User: The target is protein-N(pi)-phosphohistidine--D-fructose phosphotransferase.

Target sequence: MNIVGVTSCIAGLAHTPMAAKSLEKEGRKLGHQVHIEQQGAMGMIDKLTPQHIAEADFVLIAADRSIEEEERFAGKTVIRVKISQCVGHAAEVIAKCVAAVEARRNP

Starting nanobody: QVQLVESGGGLVQAEGSLRLSCLVSGDTDGSGYMGWYRQAPGKQREFVARIDYDGYISYADSVRGRFTISKDNSKKTLYLQMGSLQPEDTAVYYCRLLEFLEYWGQGTQVTVSS

The predicted pose of the binder on its target:
Amino acid sequence: MNIVGVTSCIAGLAHTPMAAKSLEKEGRKLGHQVHIEQQGAMGMIDKLTPQHIAEADFVLIAADRSIEEEERFAGKTVIRVKISQCVGHAAEVIAKCVAAVEARRNP
Amino acid sequence: QVQLVESGGGLVQAEGSLRLSCLVSGDTDGSGYMGWYRQAPGKQREFVARIDYDGYISYADSVRGRFTISKDNSKKTLYLQMGSLQPEDTAVYYCRLLEFLEYWGQGTQVTVSS
């Protein structure tokens, strides 16, 4: 699958880069294309391109609060998880997301 | 299965007030964030207000200071208190929940006259 994601955490926590790295690593091991944008106090790192978003099978929001520029994902399947789950359990998170997307496509 | 049902819409005069309610039914884990969106005739659906599970609140600039979002977890209900209503606030108002999955209500019409 083509997966785009956003990681964002409450100020003072280091989960944003850790979750992004874990999601990319584990998603690519499972055979997915993965692009993760990080949103922090200093702005966006690896900001998703319009092409990334257009090609995405779903959007993974790994955040405790709402994210910046969420309107970019209008019309896409959006899945939200707590960012802490992506730090230690990224493979399980991705597997659950893929199963949910497949269930909606092939009821 | 999660369902969202909006109520409280209607016809009101300019400068009037309304309170919208969104009843959440079904199994939720309480970790999601909820919000209000609106769609006027011929326009795209737009963000109005959002409350995160921890109580952090955001408003669209066009409603800041006039609208108040709140929730009552014991009643599983999201509210939008709308004050100083203007004709441009006329729209169908939708409740949204983003938990693991995204859920939308069917909408409630708000019409502001004169």

Expert: All structures and binding changes here are computed rather than measured, and reflect how a structure prediction model judges each variant's interface.

User: Numbering each chain sequentially, what does Asp52Asn in the binder's CDR2 do?

Expert: This mutant is a much poorer predicted binder than the starting design, which remains the baseline. Asp52 rests against the target's Arg65, whereas the mutant cannot be placed reliably on the target. Asparagine has nearly the same shape but no charge, which suggests that a negative charge beside that arginine matters.

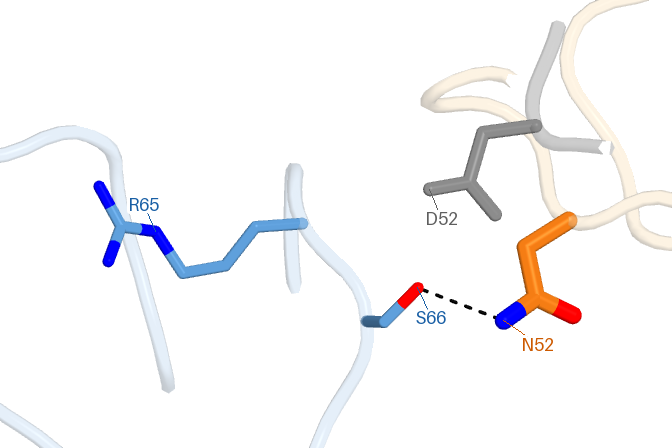
Asp52Asn near the target's Arg65 and Ser66, with the old side chain gray, the new one orange and target residues blue. Dashes in these pictures mark polar contacts in a single prediction; some don't hold up in repeat predictions, and the text doesn't count them.

User: What about Ser31Gly/Phe100Pro?

Expert: The predicted effect is strongly negative. In CDR1, the backbone of Ser31 hydrogen-bonds to the target's Arg80. In CDR3, Phe100 lies against the target's Ile79, Val81, Lys96, Cys97 and Ala100, and forms a backbone-to-backbone hydrogen bond with Arg80. The mutant's position is uncertain. Proline lacks both the aromatic ring and a backbone NH, making it a plausible cause, but the two changes are not separated.

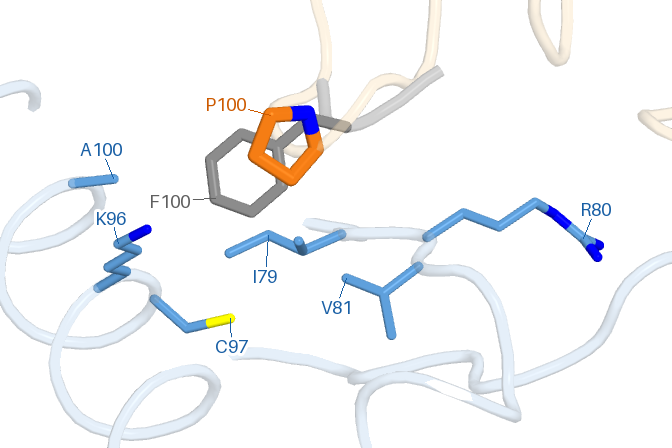
Phe100Pro with the target's Ile79, Arg80, Val81, Lys96, Cys97 and Ala100.

User: How does Tyr56Thr fare?

Expert: It is predicted to be neutral, and the baseline keeps tyrosine. Tyr56 in CDR2 leans on the target's Arg65, while threonine finds no lasting partner. The binder also loses Asp54's salt bridge to Arg65 and the contacts of Ser31 and Tyr33 with the target's Arg80. New contacts may compensate: binder Asp52 meets target Ser66, and binder Tyr53 meets Arg65.

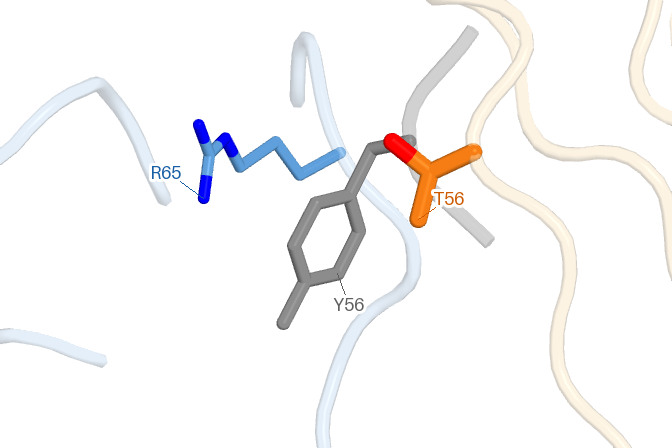
Tyr56Thr beside the target's Arg65.

User: What happens with Tyr33Ser/Tyr53Glu?

Expert: This is a better predicted binder and becomes the baseline. Tyr33 in CDR1 lies against the target's Arg65, Ser66 and Arg80, contacts that serine gives up. In CDR2, Tyr53 touches the target's Asp64, whereas Glu53 forms salt bridges with its Arg80 and Lys82. The backbone of binder Glu102 also gains a hydrogen bond to target Arg104. Pairing an acid with these basic residues is a likely reason for the gain, though neither change is tested alone.

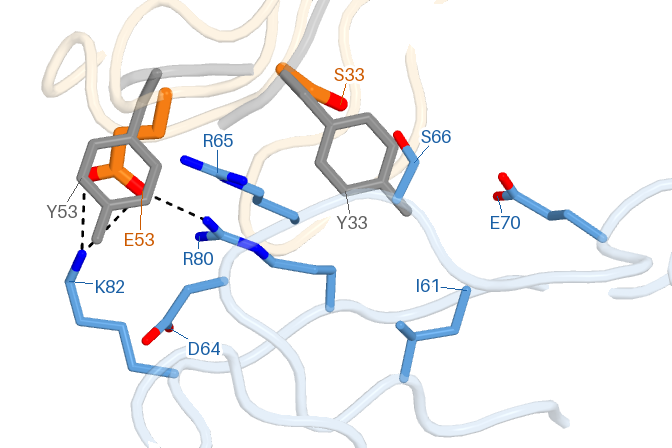
Tyr33Ser/Tyr53Glu among target residues including Asp64, Arg65, Ser66, Arg80 and Lys82.

User: And Arg96His on that baseline?

Expert: It is predicted to be strongly deleterious. Arg96 in the binder's CDR3 makes a salt bridge with the target's Glu70, and with histidine no dependable arrangement emerges. Being shorter and mostly uncharged, histidine probably cannot maintain that pairing.

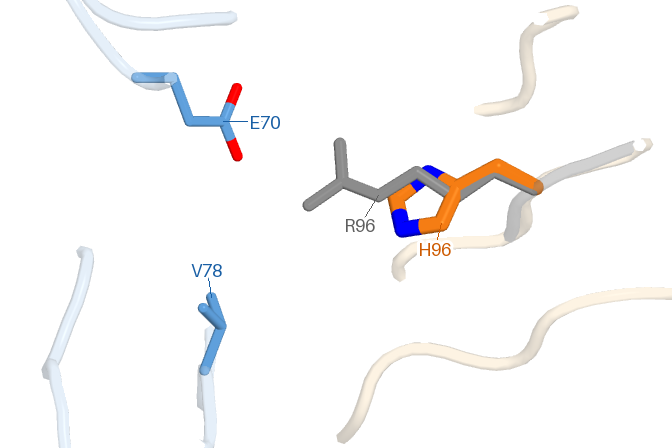
Arg96His overlaid on the baseline's pose, with the target's Glu70 and Val78.

User: What does Tyr56Trp/Leu98Gln do?

Expert: The mutant is a far poorer predicted binder. Tyr56 contacts the target's Arg65, and Leu98 in CDR3 contacts its Arg80, but the model cannot say where their replacements sit. Tryptophan adds bulk, and glutamine puts a polar amide in place of a hydrophobic group. Either could be responsible.

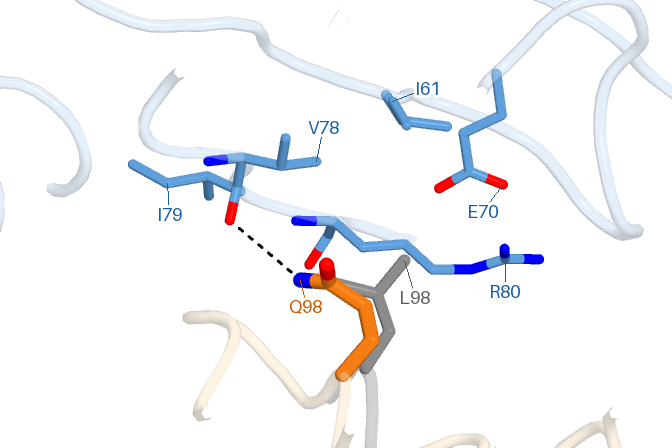
Leu98Gln with the target's Ile61, Glu70, Val78, Ile79 and Arg80.

User: How about Glu102Leu?

Expert: The predicted effect is large and negative. Glu102 in CDR3 rests on the target's Val78, with its backbone bonded to the target's Arg104. Leucine could in principle preserve both interactions, yet the mutant has no settled position, so these contacts do not explain the loss.

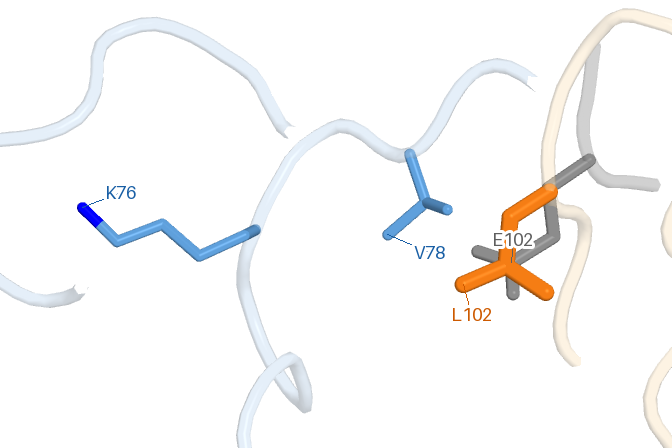
Glu102Leu near the target's Lys76 and Val78.

User: What comes of Leu98Ile?

Expert: It is predicted to be highly deleterious. Leu98 sits against Arg80 on a target strand, and the isoleucine mutant cannot be placed with confidence. The two side chains share size and hydrophobicity, so shape may be the issue: isoleucine branches closer to the backbone.

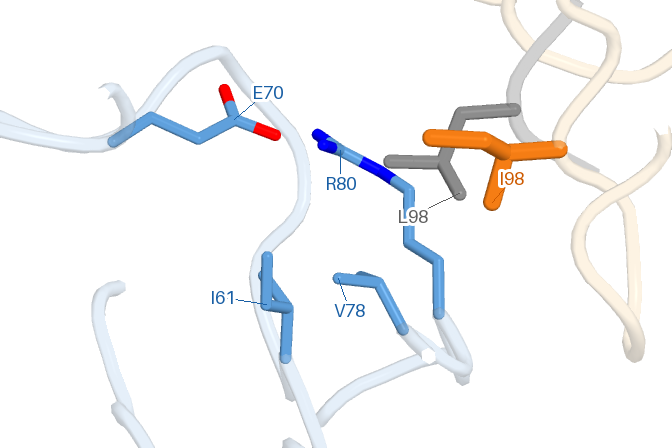
Leu98Ile with the target's Ile61, Glu70, Val78 and Arg80.

User: And Ser31Val/Phe100Asn?

Expert: This is a much poorer predicted binder. Ser31 has no consistent target contact in the current baseline, while Phe100 still nestles between the target's strand at Ile79 and Val81 and its helix at Lys96, Cys97 and Ala100. The new contacts are unresolved. A small polar asparagine seems ill suited to that largely hydrophobic patch, although valine may contribute too.

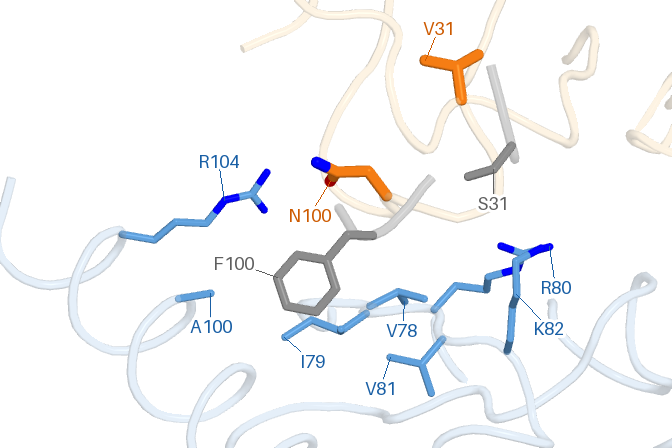
Ser31Val/Phe100Asn overlaid on the baseline's pose, with target residues including Ile79, Arg80, Val81 and Ala100.

User: What is predicted for Asp54Glu/Glu102Tyr?

Expert: The predicted effect is sharply negative. Asp54 in CDR2 forms a salt bridge with the target's Arg65, and Glu102 touches its Val78. The mutant yields no trustworthy geometry. Since replacing Glu102 alone with leucine is also unfavorable, tyrosine is a reasonable suspect, but the longer acid at position 54 cannot be cleared.

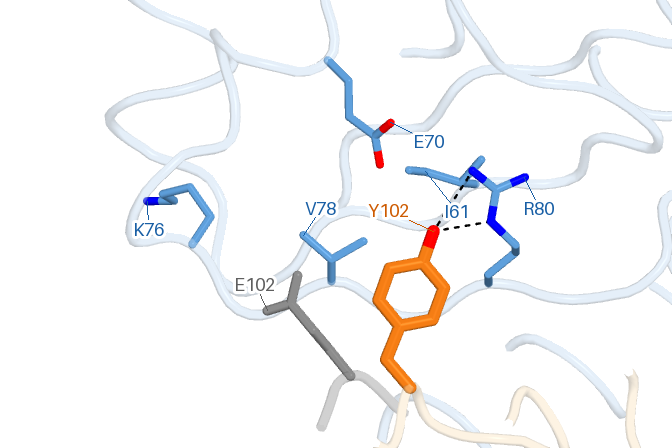
Glu102Tyr with the target's Ile61, Glu70, Lys76, Val78 and Arg80.

User: What does Phe100Asp do?

Expert: It is predicted to be strongly deleterious. Phenylalanine's contacts with the target's strand and helix give way to an uncertain complex. This single change shows that position 100 matters in its own right, probably because aspartate covers less surface and its charge is costly to bury among nonpolar groups.

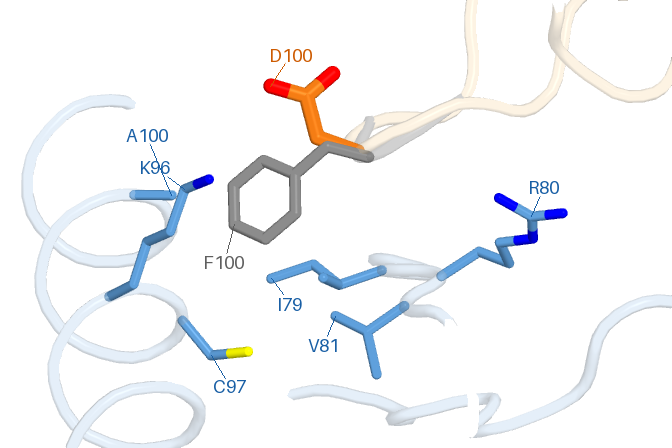
Phe100Asp overlaid on the baseline's pose, with the target's Ile79, Arg80, Val81, Lys96, Cys97 and Ala100.

User: How does Asp52Asn behave on the current baseline?

Expert: It again gives a far poorer predicted binder. Here Asp52 both touches the target's Arg65 and hydrogen-bonds to its Ser66, while the mutant's placement is unclear. Asparagine can also form hydrogen bonds, so the result in both backgrounds points toward a need for the charged carboxylate.

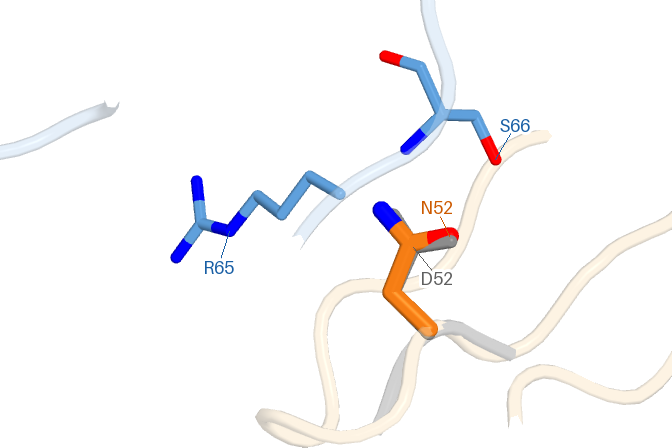
Asp52Asn overlaid on the baseline's pose, beside the target's Arg65 and Ser66.

User: What about Leu101Asp?

Expert: The predicted effect is strongly negative. Leu101 in CDR3 only grazes the target's Val78, Ile79, Ala100 and Arg104, and no reliable contacts can be assigned to aspartate. Such light contact hardly explains the size of the loss. A charge may be unwelcome at this mostly nonpolar edge, or it may disturb the loop carrying the binder's Phe100.

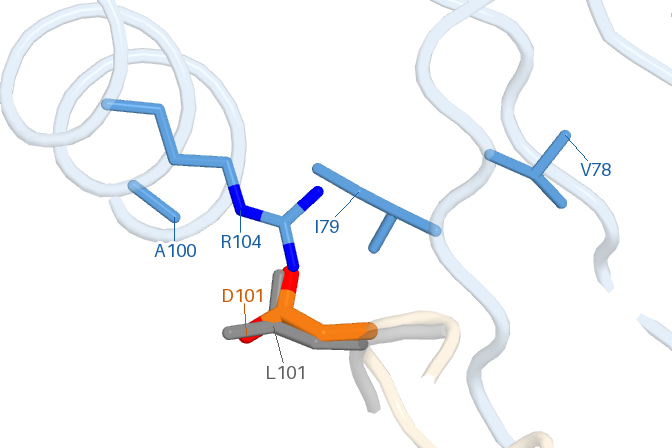
Leu101Asp overlaid on the baseline's pose, with the target's Val78, Ile79, Ala100 and Arg104.

User: And Gly32Arg?

Expert: This mutant is a much poorer predicted binder. Gly32 in CDR1 just brushes the target's Arg80, and with arginine the model finds no convincing fit. A long positive side chain could crowd or repel Arg80, or the loop may need glycine's flexibility.

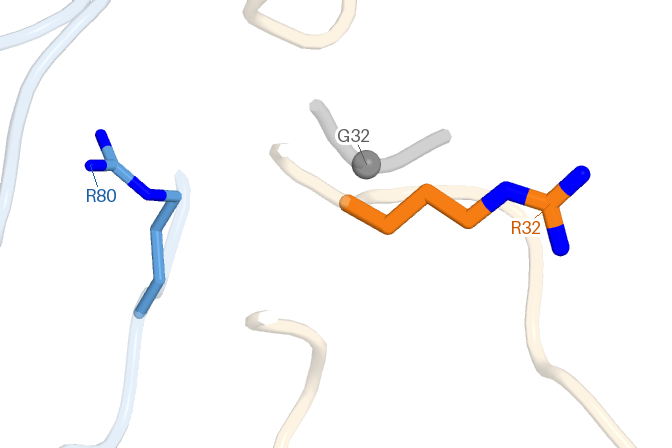
Gly32Arg beside the target's Arg80.

User: What happens with Asp52Thr/Leu101Asp?

Expert: The pair is predicted to be highly deleterious. Asp52 engages the target's Arg65 and Ser66, and Leu101 skims the surface around its Val78, but the mutant's contacts cannot be established. Leu101Asp causes a large predicted loss by itself, so this says little about threonine.

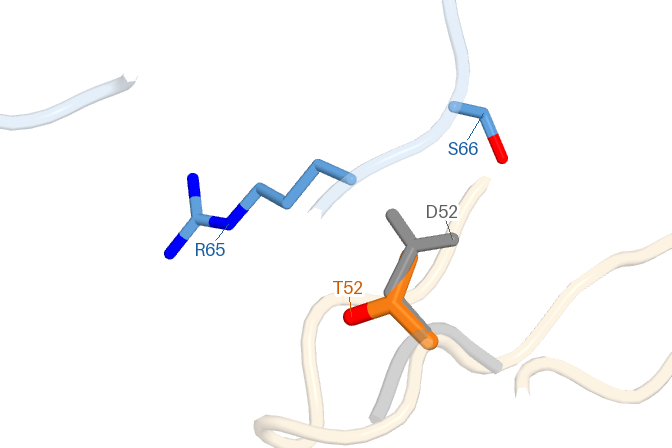
Asp52Thr overlaid on the baseline's pose, with the target's Arg65 and Ser66.

User: How does Asp52Glu fare?

Expert: It is predicted to be beneficial and joins the baseline. Glu52 keeps aspartate's contact with the target's Arg65 and its hydrogen bond to Ser66. It also rests against that serine and hydrogen-bonds to its backbone. The extra methylene seems to bring the same charge into a better fit with this target loop. The gain comes despite losing the bond from binder Glu102's backbone to target Arg104.

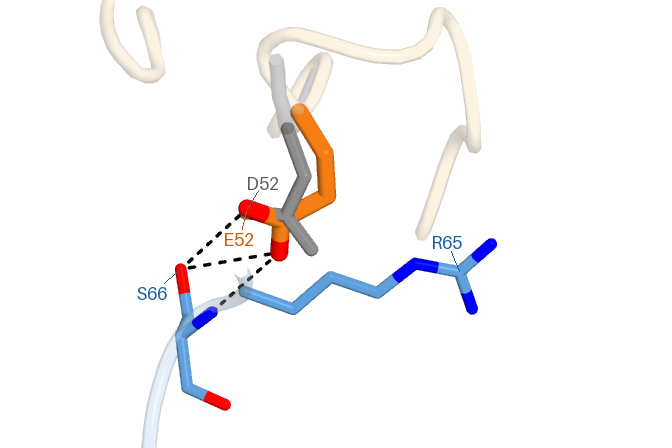
Asp52Glu beside the target's Arg65 and Ser66.

User: What does Phe100Val do from there?

Expert: The result is a far poorer predicted binder. Phe100 still spans the target's strand and helix, whereas the valine mutant has no well-defined position. Valine is hydrophobic but much smaller, suggesting that this patch needs the ring's reach or flat shape as well as its nonpolar character.

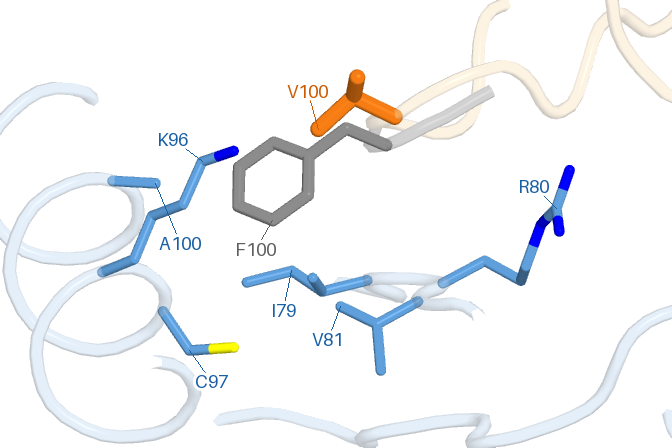
Phe100Val overlaid on the baseline's pose, with the target's Ile79, Arg80, Val81, Lys96, Cys97 and Ala100.

User: And Leu98Gly?

Expert: Its predicted effect is large and negative. Glycine removes the side chain that lies against the target's Arg80, and the complex becomes uncertain. Together with the isoleucine result, this suggests that leucine's particular shape supports the contact or the CDR3 conformation.

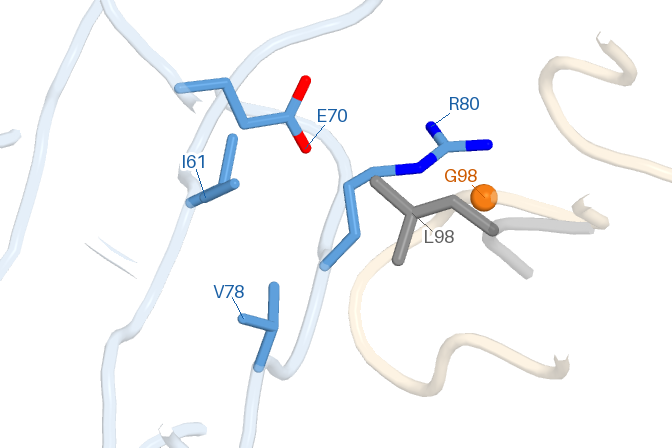
Leu98Gly overlaid on the baseline's pose, with the target's Ile61, Glu70, Val78 and Arg80.

User: What about Glu52Asp/Glu102Trp?

Expert: This is predicted to be strongly deleterious. Glu52 bonds to the target's Ser66, while Glu102 touches its Val78 and sits near the like-charged Glu70. The mutant cannot be positioned reliably, even though tryptophan removes that possible repulsion. Restoring Asp52 alone would recreate the previous baseline, which has a defined interface, so tryptophan probably accounts for the further damage.

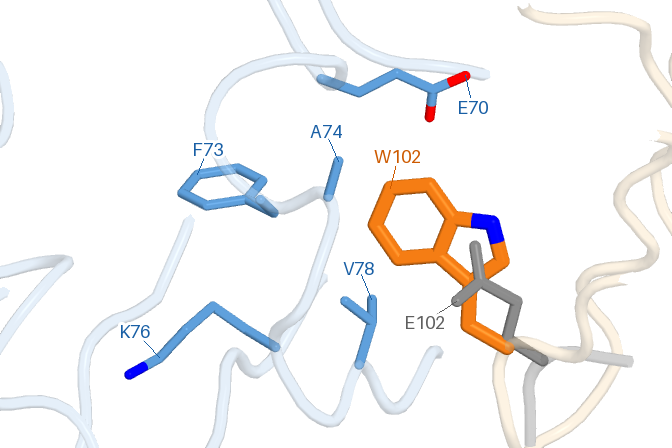
Glu102Trp with the target's Glu70, Phe73, Ala74, Lys76 and Val78.

User: Which design is best overall?

Expert: The one carrying Tyr33Ser/Asp52Glu/Tyr53Glu. It is a far better predicted binder than the start, with a moderately confident interface.

Final sequence: QVQLVESGGGLVQAEGSLRLSCLVSGDTDGSGSMGWYRQAPGKQREFVARIEEDGYISYADSVRGRFTISKDNSKKTLYLQMGSLQPEDTAVYYCRLLEFLEYWGQGTQVTVSS

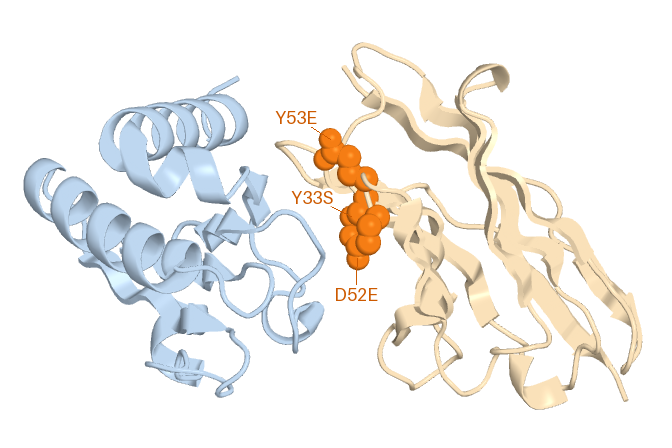
The final complex, with the target pale blue, the binder pale orange and side chains that differ from the start as orange spheres.

User: What does this target want from a binder?

Expert: The predictions favor an acidic CDR2. Glu52 engages the target's Arg65 and Ser66, Glu53 pairs with its Arg80 and Lys82, and Asp54 pairs with Arg65, although the benefit of Glu53 is seen only alongside binder Ser33. The binder's Arg50 adds a hydrogen bond to Ser66 but is never varied, and its Tyr56 can give way to threonine.

In CDR3, they favor arginine at 96 opposite the target's Glu70, leucine at 98 against its Arg80, and phenylalanine at 100 between its strand and helix. The binder's Gly32, Leu101 and Glu102 also look worth keeping, though their contacts do not fully explain why.

They argue against removing the charge at binder position 52, putting histidine at 96, using small or polar side chains at 100, or placing hydrophobic ones at 102. Even similar side chains need checking: aspartate to glutamate at 52 improves predicted binding, while leucine to isoleucine at 98 greatly weakens it.